Q: What surface of the target does this nanobody cover?

A: The target is the UPF0235 protein DRJ31_04150 from a Candidatus Verstraetearchaeota archaeon. The nanobody covers a helix near its C-terminus, the tail beyond it, and a neighboring strand and loop. All structures and binding effects here are computed, and confirming them would take experiments.

Q: Here are the sequences, both numbered sequentially, without an antibody numbering scheme.

Target: MGFVEDLGKAVRVKVCVKPQSGEDRFSLEGDELVYYTVEPLVKGRANASLVKALTKTLKVPREHVNIIYGVRDSVKVVEVRGVTVEEVKKRLLEALKKL

Starting nanobody: QVQLQESGGGLVQPGGSLRLSCAASGSISSRNEMGWYRQTPGNQRELVATINFLDLTEYADSLKGRFTISRENAENTVYLQMNSLKPEDTAIYYCKYDGNVLRPGSPDYWGQGTQVTVSS

This is the structural model for those sequences.
Amino acid sequence: MGFVEDLGKAVRVKVCVKPQSGEDRFSLEGDELVYYTVEPLVKGRANASLVKALTKTLKVPREHVNIIYGVRDSVKVVEVRGVTVEEVKKRLLEALKKL
Amino acid sequence: QVQLQESGGGLVQPGGSLRLSCAASGSISSRNEMGWYRQTPGNQRELVATINFLDLTEYADSLKGRFTISRENAENTVYLQMNSLKPEDTAIYYCKYDGNVLRPGSPDYWGQGTQVTVSS
Repeated sequence: MGFVEDLGKAVRVKVCVKPQSGEDRFSLEGDELVYYTVEPLVKGRANASLVKALTKTLKVPREHVNIIYGVRDSVKVVEVRGVTVEEVKKRLLEALKKL
Repeated sequence: QVQLQESGGGLVQPGGSLRLSCAASGSISSRNEMGWYRQTPGNQRELVATINFLDLTEYADSLKGRFTISRENAENTVYLQMNSLKPEDTAIYYCKYDGNVLRPGSPDYWGQGTQVTVSS
């Protein structure tokens, strides 16, 4: 899975954020993880939405979810602590199965 | 349409090992799940193991540790390594293919089955 990387002590998730959408949701488009949000990509609003969605989806505290690259770009890399790569994959797959 | 070719079954003594193969061909999708199920006469097919496109695996609880499912990268082939075989493992083993785990109701494909017999 090209958008999830195991660092041992943390897991990195690459995600493309598409702002000002009709809803907040994850999607898999080709080989890329996409996060749609109603929030704009300005003043940290889309970033906050992404972090909140990941904390809920991955069942980790907010302090364990940090955007480490792409804070000002649509393509972001998020580092997550306190969860294994297998748990991340499983929980992201669950979020992607929404009808 | 997907075709499944199973192989590797046969007769083996208790404590022995077998490796089953299932090769999928045809209209193979990228979001699939493949797996093995087994059936004895008069019973429903039961889950043995699955592996999906994310390499996530699941096993029947009673078989975890003795059986291992794996996948060859570019070949659309899954394997079931069966170790420490017991007479209770005697069954027809079926390969199953689910073309899209993200869509409920996608069609399943089944192989014709391969017999595994464990007898002393």

Each trial is compared with the baseline, the best design so far. What does V101P do in the binder's CDR3?

A: It ranks worse. Val101 only grazes target Lys97, yet the proline variant cannot be placed reliably on the target. Proline restricts the backbone and removes an amide hydrogen, which may disturb the loop's shape.

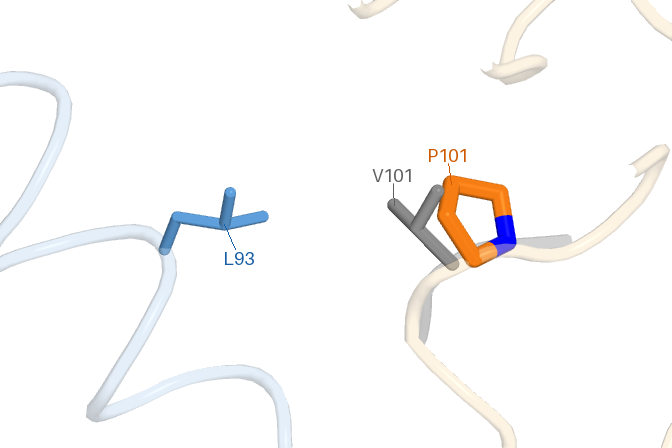
V101P overlaid on the earlier pose near target Leu93, with the old side chain gray, the new one orange and target residues blue. Each close-up shows one of several predicted models, with close polar atoms joined by dashes; some don't hold up in repeat predictions, and the text doesn't count them.

Q: What about R31K/L102G, in CDR1 and CDR3?

A: The pair is predicted to diminish binding greatly, and its position on the target is uncertain. In the baseline, Arg31 rests on target Leu28 and hydrogen-bonds to the backbone of Leu28 and Gly30, while binder Leu102 lies against target Leu96. Glycine removes that nonpolar side chain, but this trial cannot separate the mutations.

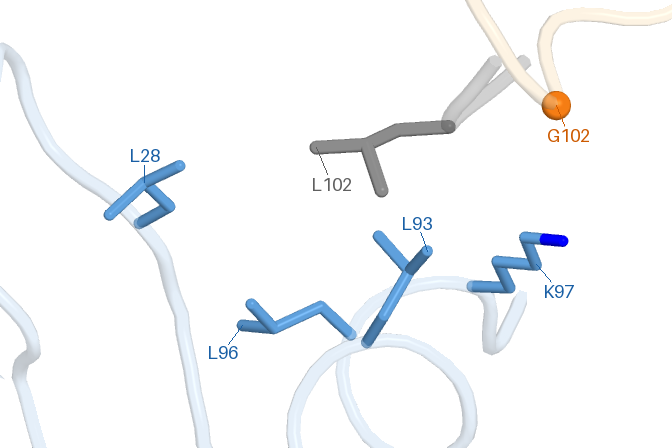
L102G overlaid on the earlier pose, with target Leu28, Leu93, Leu96 and Lys97.

Q: How does L56I fare in CDR2?

A: It is far inferior by the score. Leu56 nestles against target Lys89 and Lys90, whose long hydrocarbon stems can suit a leucine. Isoleucine branches closer to the backbone and yields no dependable binding arrangement, suggesting that shape matters here.

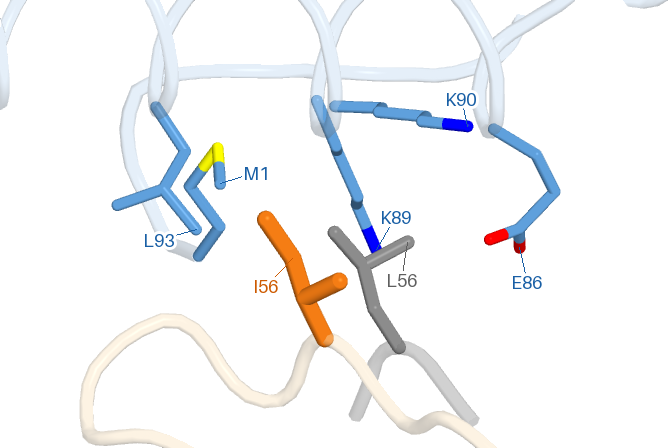
L56I with target Glu86, Lys89, Lys90 and Leu93.

Q: And V101E?

A: It ranks far worse. Valine's light touch on target Lys97 might suggest an opening for a salt bridge, but the glutamate variant finds no convincing placement. A charge may be poorly tolerated beside the helix's leucines.

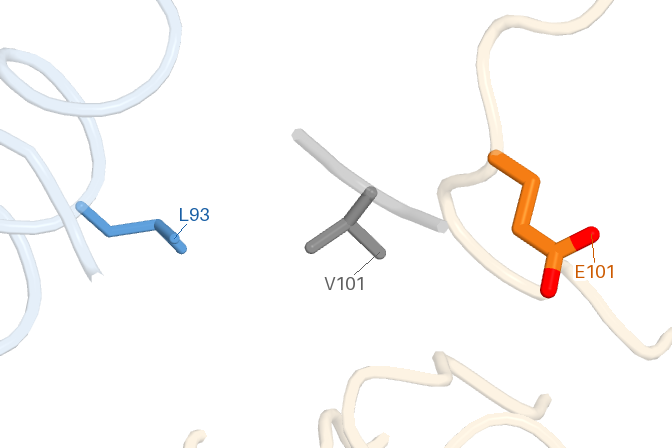
V101E overlaid on the earlier pose near target Leu93.

Q: What happens with P104W in CDR3?

A: Predicted binding drops sharply. Pro104 sits against Leu99 at the target's tail, and with tryptophan the complex is poorly defined. The large ring may not fit, or the loop may need proline's rigidity.

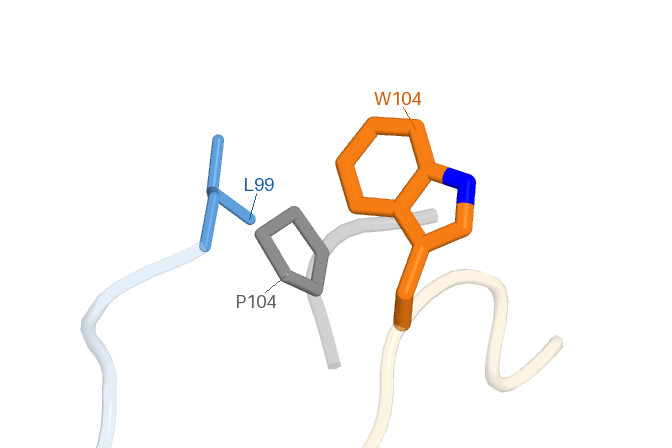
P104W overlaid on the earlier pose beside target Leu99.

Q: How does L56F compare?

A: It ranks far below the baseline, with no reliable geometry to replace leucine's fit against target Lys89 and Lys90. Phenylalanine and isoleucine are both nonpolar, so hydrophobicity alone seems insufficient here.

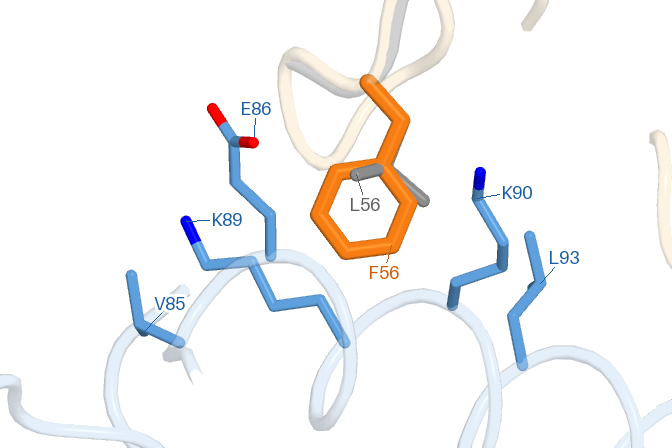
L56F overlaid on the earlier pose, with target Glu86, Lys89, Lys90 and Leu93.

Q: What does L54R do in CDR2?

A: It is inferior by the score. Leu54 presses against target Leu93, while the arginine variant's placement is unclear. Putting a positive charge on a nonpolar patch near target Lys89 is plausibly costly.

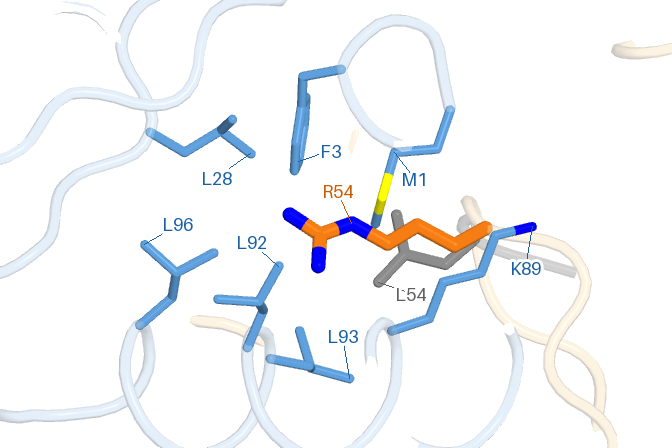
L54R overlaid on the earlier pose, with target Phe3, Lys89 and Leu93.

Q: And L54F?

A: It ranks about the same. Phenylalanine keeps leucine's contact with target Leu93, also reaches Met1, Phe3, Val4 and Lys89, and forms a backbone hydrogen bond to Lys89. The site seems to accept a larger nonpolar group, but the extra contacts bring no clear gain, so Leu54 stays.

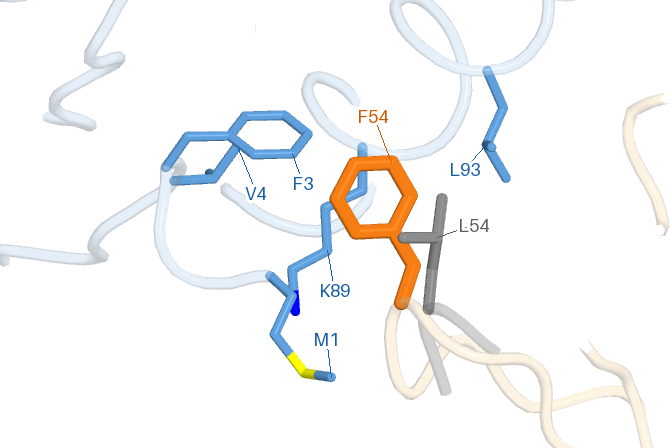
L54F with target Met1, Phe3, Val4, Lys89 and Leu93.

Q: What is the effect of R31G?

A: It is predicted to boost binding greatly and becomes the baseline. Arginine's hydrogen bonds to the backbone of target Leu28 and Gly30 disappear, and glycine only skims Leu28. However, binder Ser30 now lies against target Gly30 and hydrogen-bonds to its backbone, while binder Arg103 bonds to the backbone of target Leu96. Removing the bulky side chain may let both loops settle more favorably.

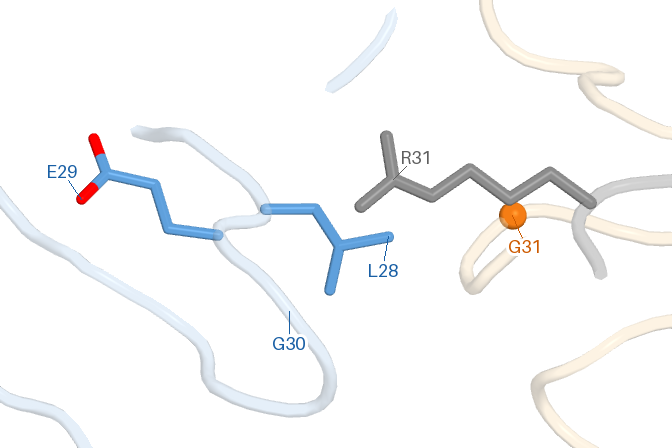
R31G with target Leu28, Glu29 and Gly30.

Q: With Gly31 in place, what does V101I do?

A: It ranks better and is carried forward. Valine and isoleucine both just brush target Leu93 and Lys97, so the contacts do not explain the gain. Unlike proline or glutamate, isoleucine preserves valine's nonpolar, beta-branched character, which may suit the loop.

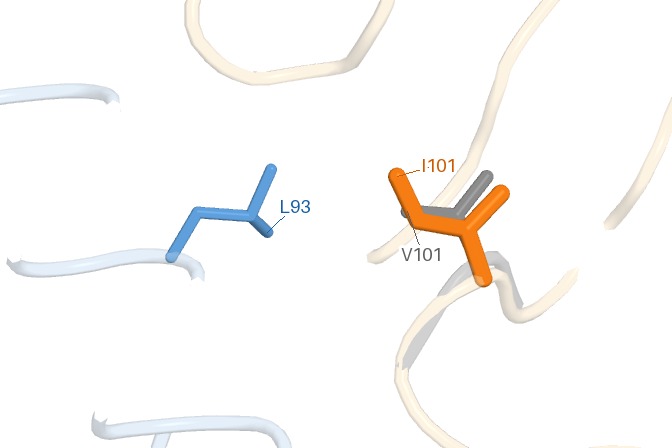
V101I near target Leu93.

Q: How about I28T in CDR1?

A: The ranking is essentially unchanged. Neither isoleucine nor threonine makes lasting contact with the target, which may be why the added polarity matters little. The binder keeps Ile28.

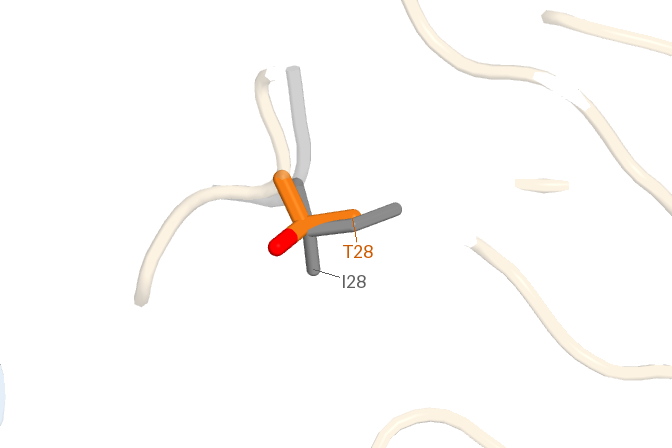
I28T, with no target residue close enough to be drawn.

Q: What comes of L102M/R103E in CDR3?

A: Together they are far inferior by the score. Methionine keeps leucine's contacts with target Leu28 and Leu96 and adds Lys97. Arg103 touches target Leu99 and hydrogen-bonds to the Leu96 backbone, whereas glutamate holds no consistent contact. Its negative charge may be unwelcome near the carbonyls at the helix's end, though the pair does not isolate that effect.

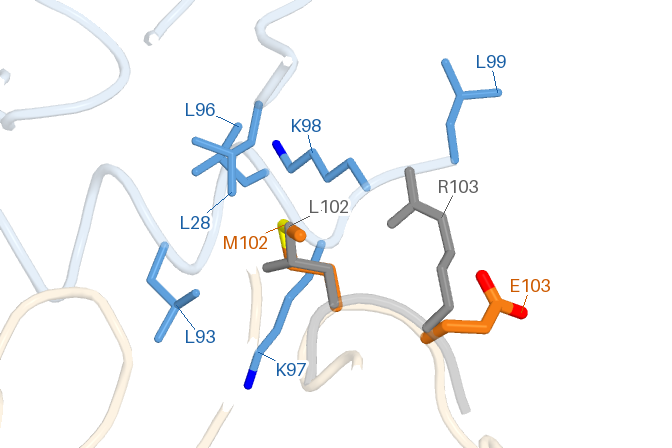
L102M/R103E with target Leu28, Leu96, Lys97 and Leu99.

Q: And L102M alone?

A: It also ranks far worse, so the previous loss need not come from Glu103. Leucine bridges target Leu28 and Leu96, while this variant has no trustworthy docking position. The flexible, unbranched methionine may fill that space less snugly.

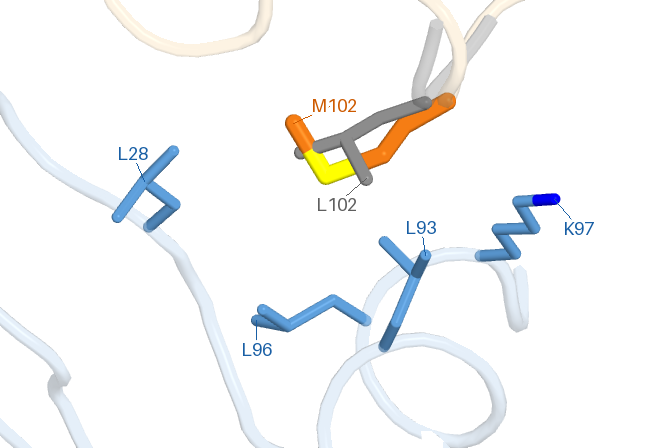
L102M with target Leu28, Leu93, Leu96 and Lys97.

Q: What does F53G/L54D do to CDR2?

A: It is predicted to diminish binding severely, leaving the arrangement unresolved. In this baseline, Phe53 covers target Leu28 and Leu93, while Leu54 meets Phe3, Lys89 and Leu93 and makes a backbone hydrogen bond to Lys89. Losing the ring and adding a charge could each harm this nonpolar contact, and their shares are unknown.

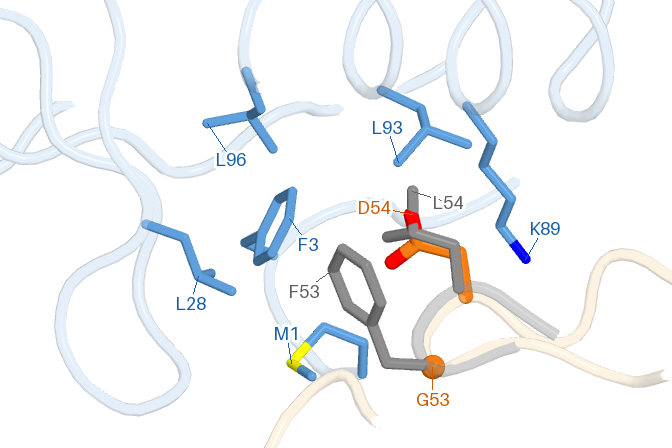
F53G/L54D overlaid on the earlier pose, with target Phe3, Leu28, Lys89 and Leu93.

Q: How does L102D turn out?

A: It ranks far worse, and the binder cannot be positioned with any certainty. Aspartate would put a charge where leucine contacts target Leu28 and Leu96. Given the methionine result, this spot probably needs both nonpolar character and a particular shape.

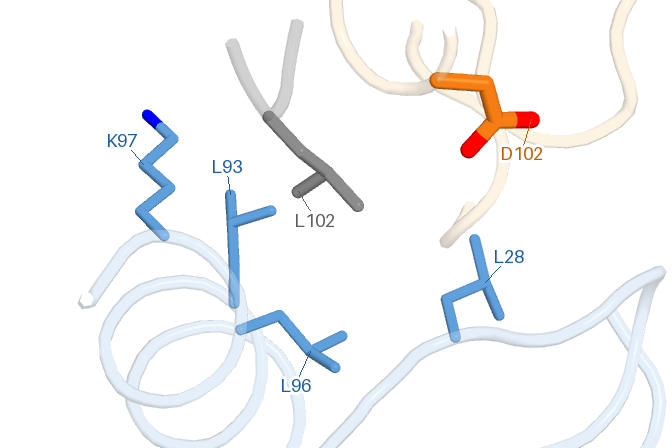
L102D overlaid on the earlier pose, with target Leu28, Leu93, Leu96 and Lys97.

Q: What about F53Y?

A: By the score it is much inferior, with no dependable model of the complex. Phenylalanine lies across target Leu28 and Leu93. Tyrosine adds only a hydroxyl, but that group may lack room or a hydrogen-bond partner among the leucines.

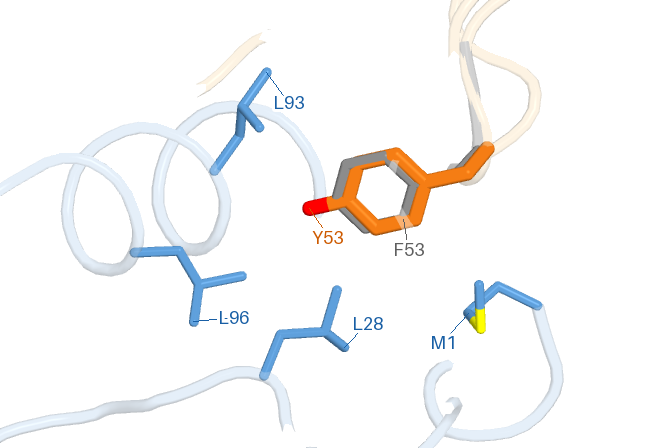
F53Y overlaid on the earlier pose, with target Met1, Leu28, Leu93 and Leu96.

Q: And S29N/D108A, in CDR1 and CDR3?

A: The pair ranks better and joins the baseline. Neither position touches the target consistently before or after, so contacts offer no explanation. A change in loop shape or overall charge is possible, and neither mutation can be credited alone.

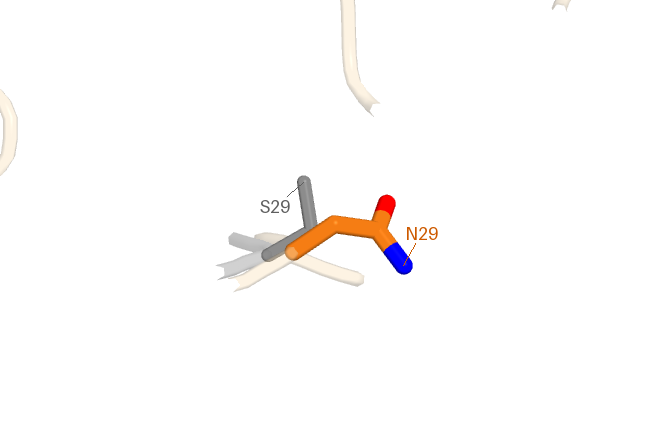
S29N, with no target residue close enough to be drawn.

Q: Which design is best overall?

A: The one carrying S29N/R31G/V101I/D108A. It ranks far better than the start, and its predicted interface is moderately confident.

Final nanobody: QVQLQESGGGLVQPGGSLRLSCAASGSINSGNEMGWYRQTPGNQRELVATINFLDLTEYADSLKGRFTISRENAENTVYLQMNSLKPEDTAIYYCKYDGNILRPGSPAYWGQGTQVTVSS

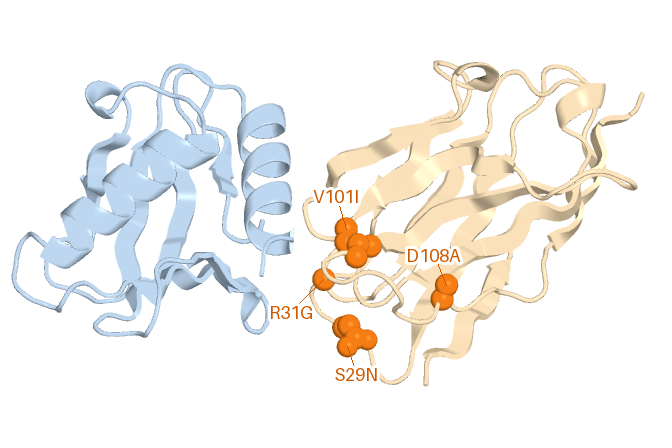
The final complex, with the target pale blue, the binder pale orange and side chains that differ from the start as orange spheres.

Q: What does this target want from a binder?

A: The predictions favor closely fitted nonpolar side chains over target Leu28, Leu93 and Leu96, supplied by binder Phe53, Leu54 and Leu102, with Leu56 against target Lys89 and Lys90. Position 54 also accepts phenylalanine, but even conservative swaps at 53, 56 and 102 rank far worse.

Around that core, binder Ser30 hydrogen-bonds to target Asp31 and the Gly30 backbone, and binder Arg103 to the backbone of target Leu96 and Lys97. On the binder, the predictions also favor glycine over arginine at 31, isoleucine at 101, and Asn29 with Ala108 as a pair. They argue against arginine at 54, acidic residues at 101 or 102, proline at 101, and tryptophan in place of Pro104.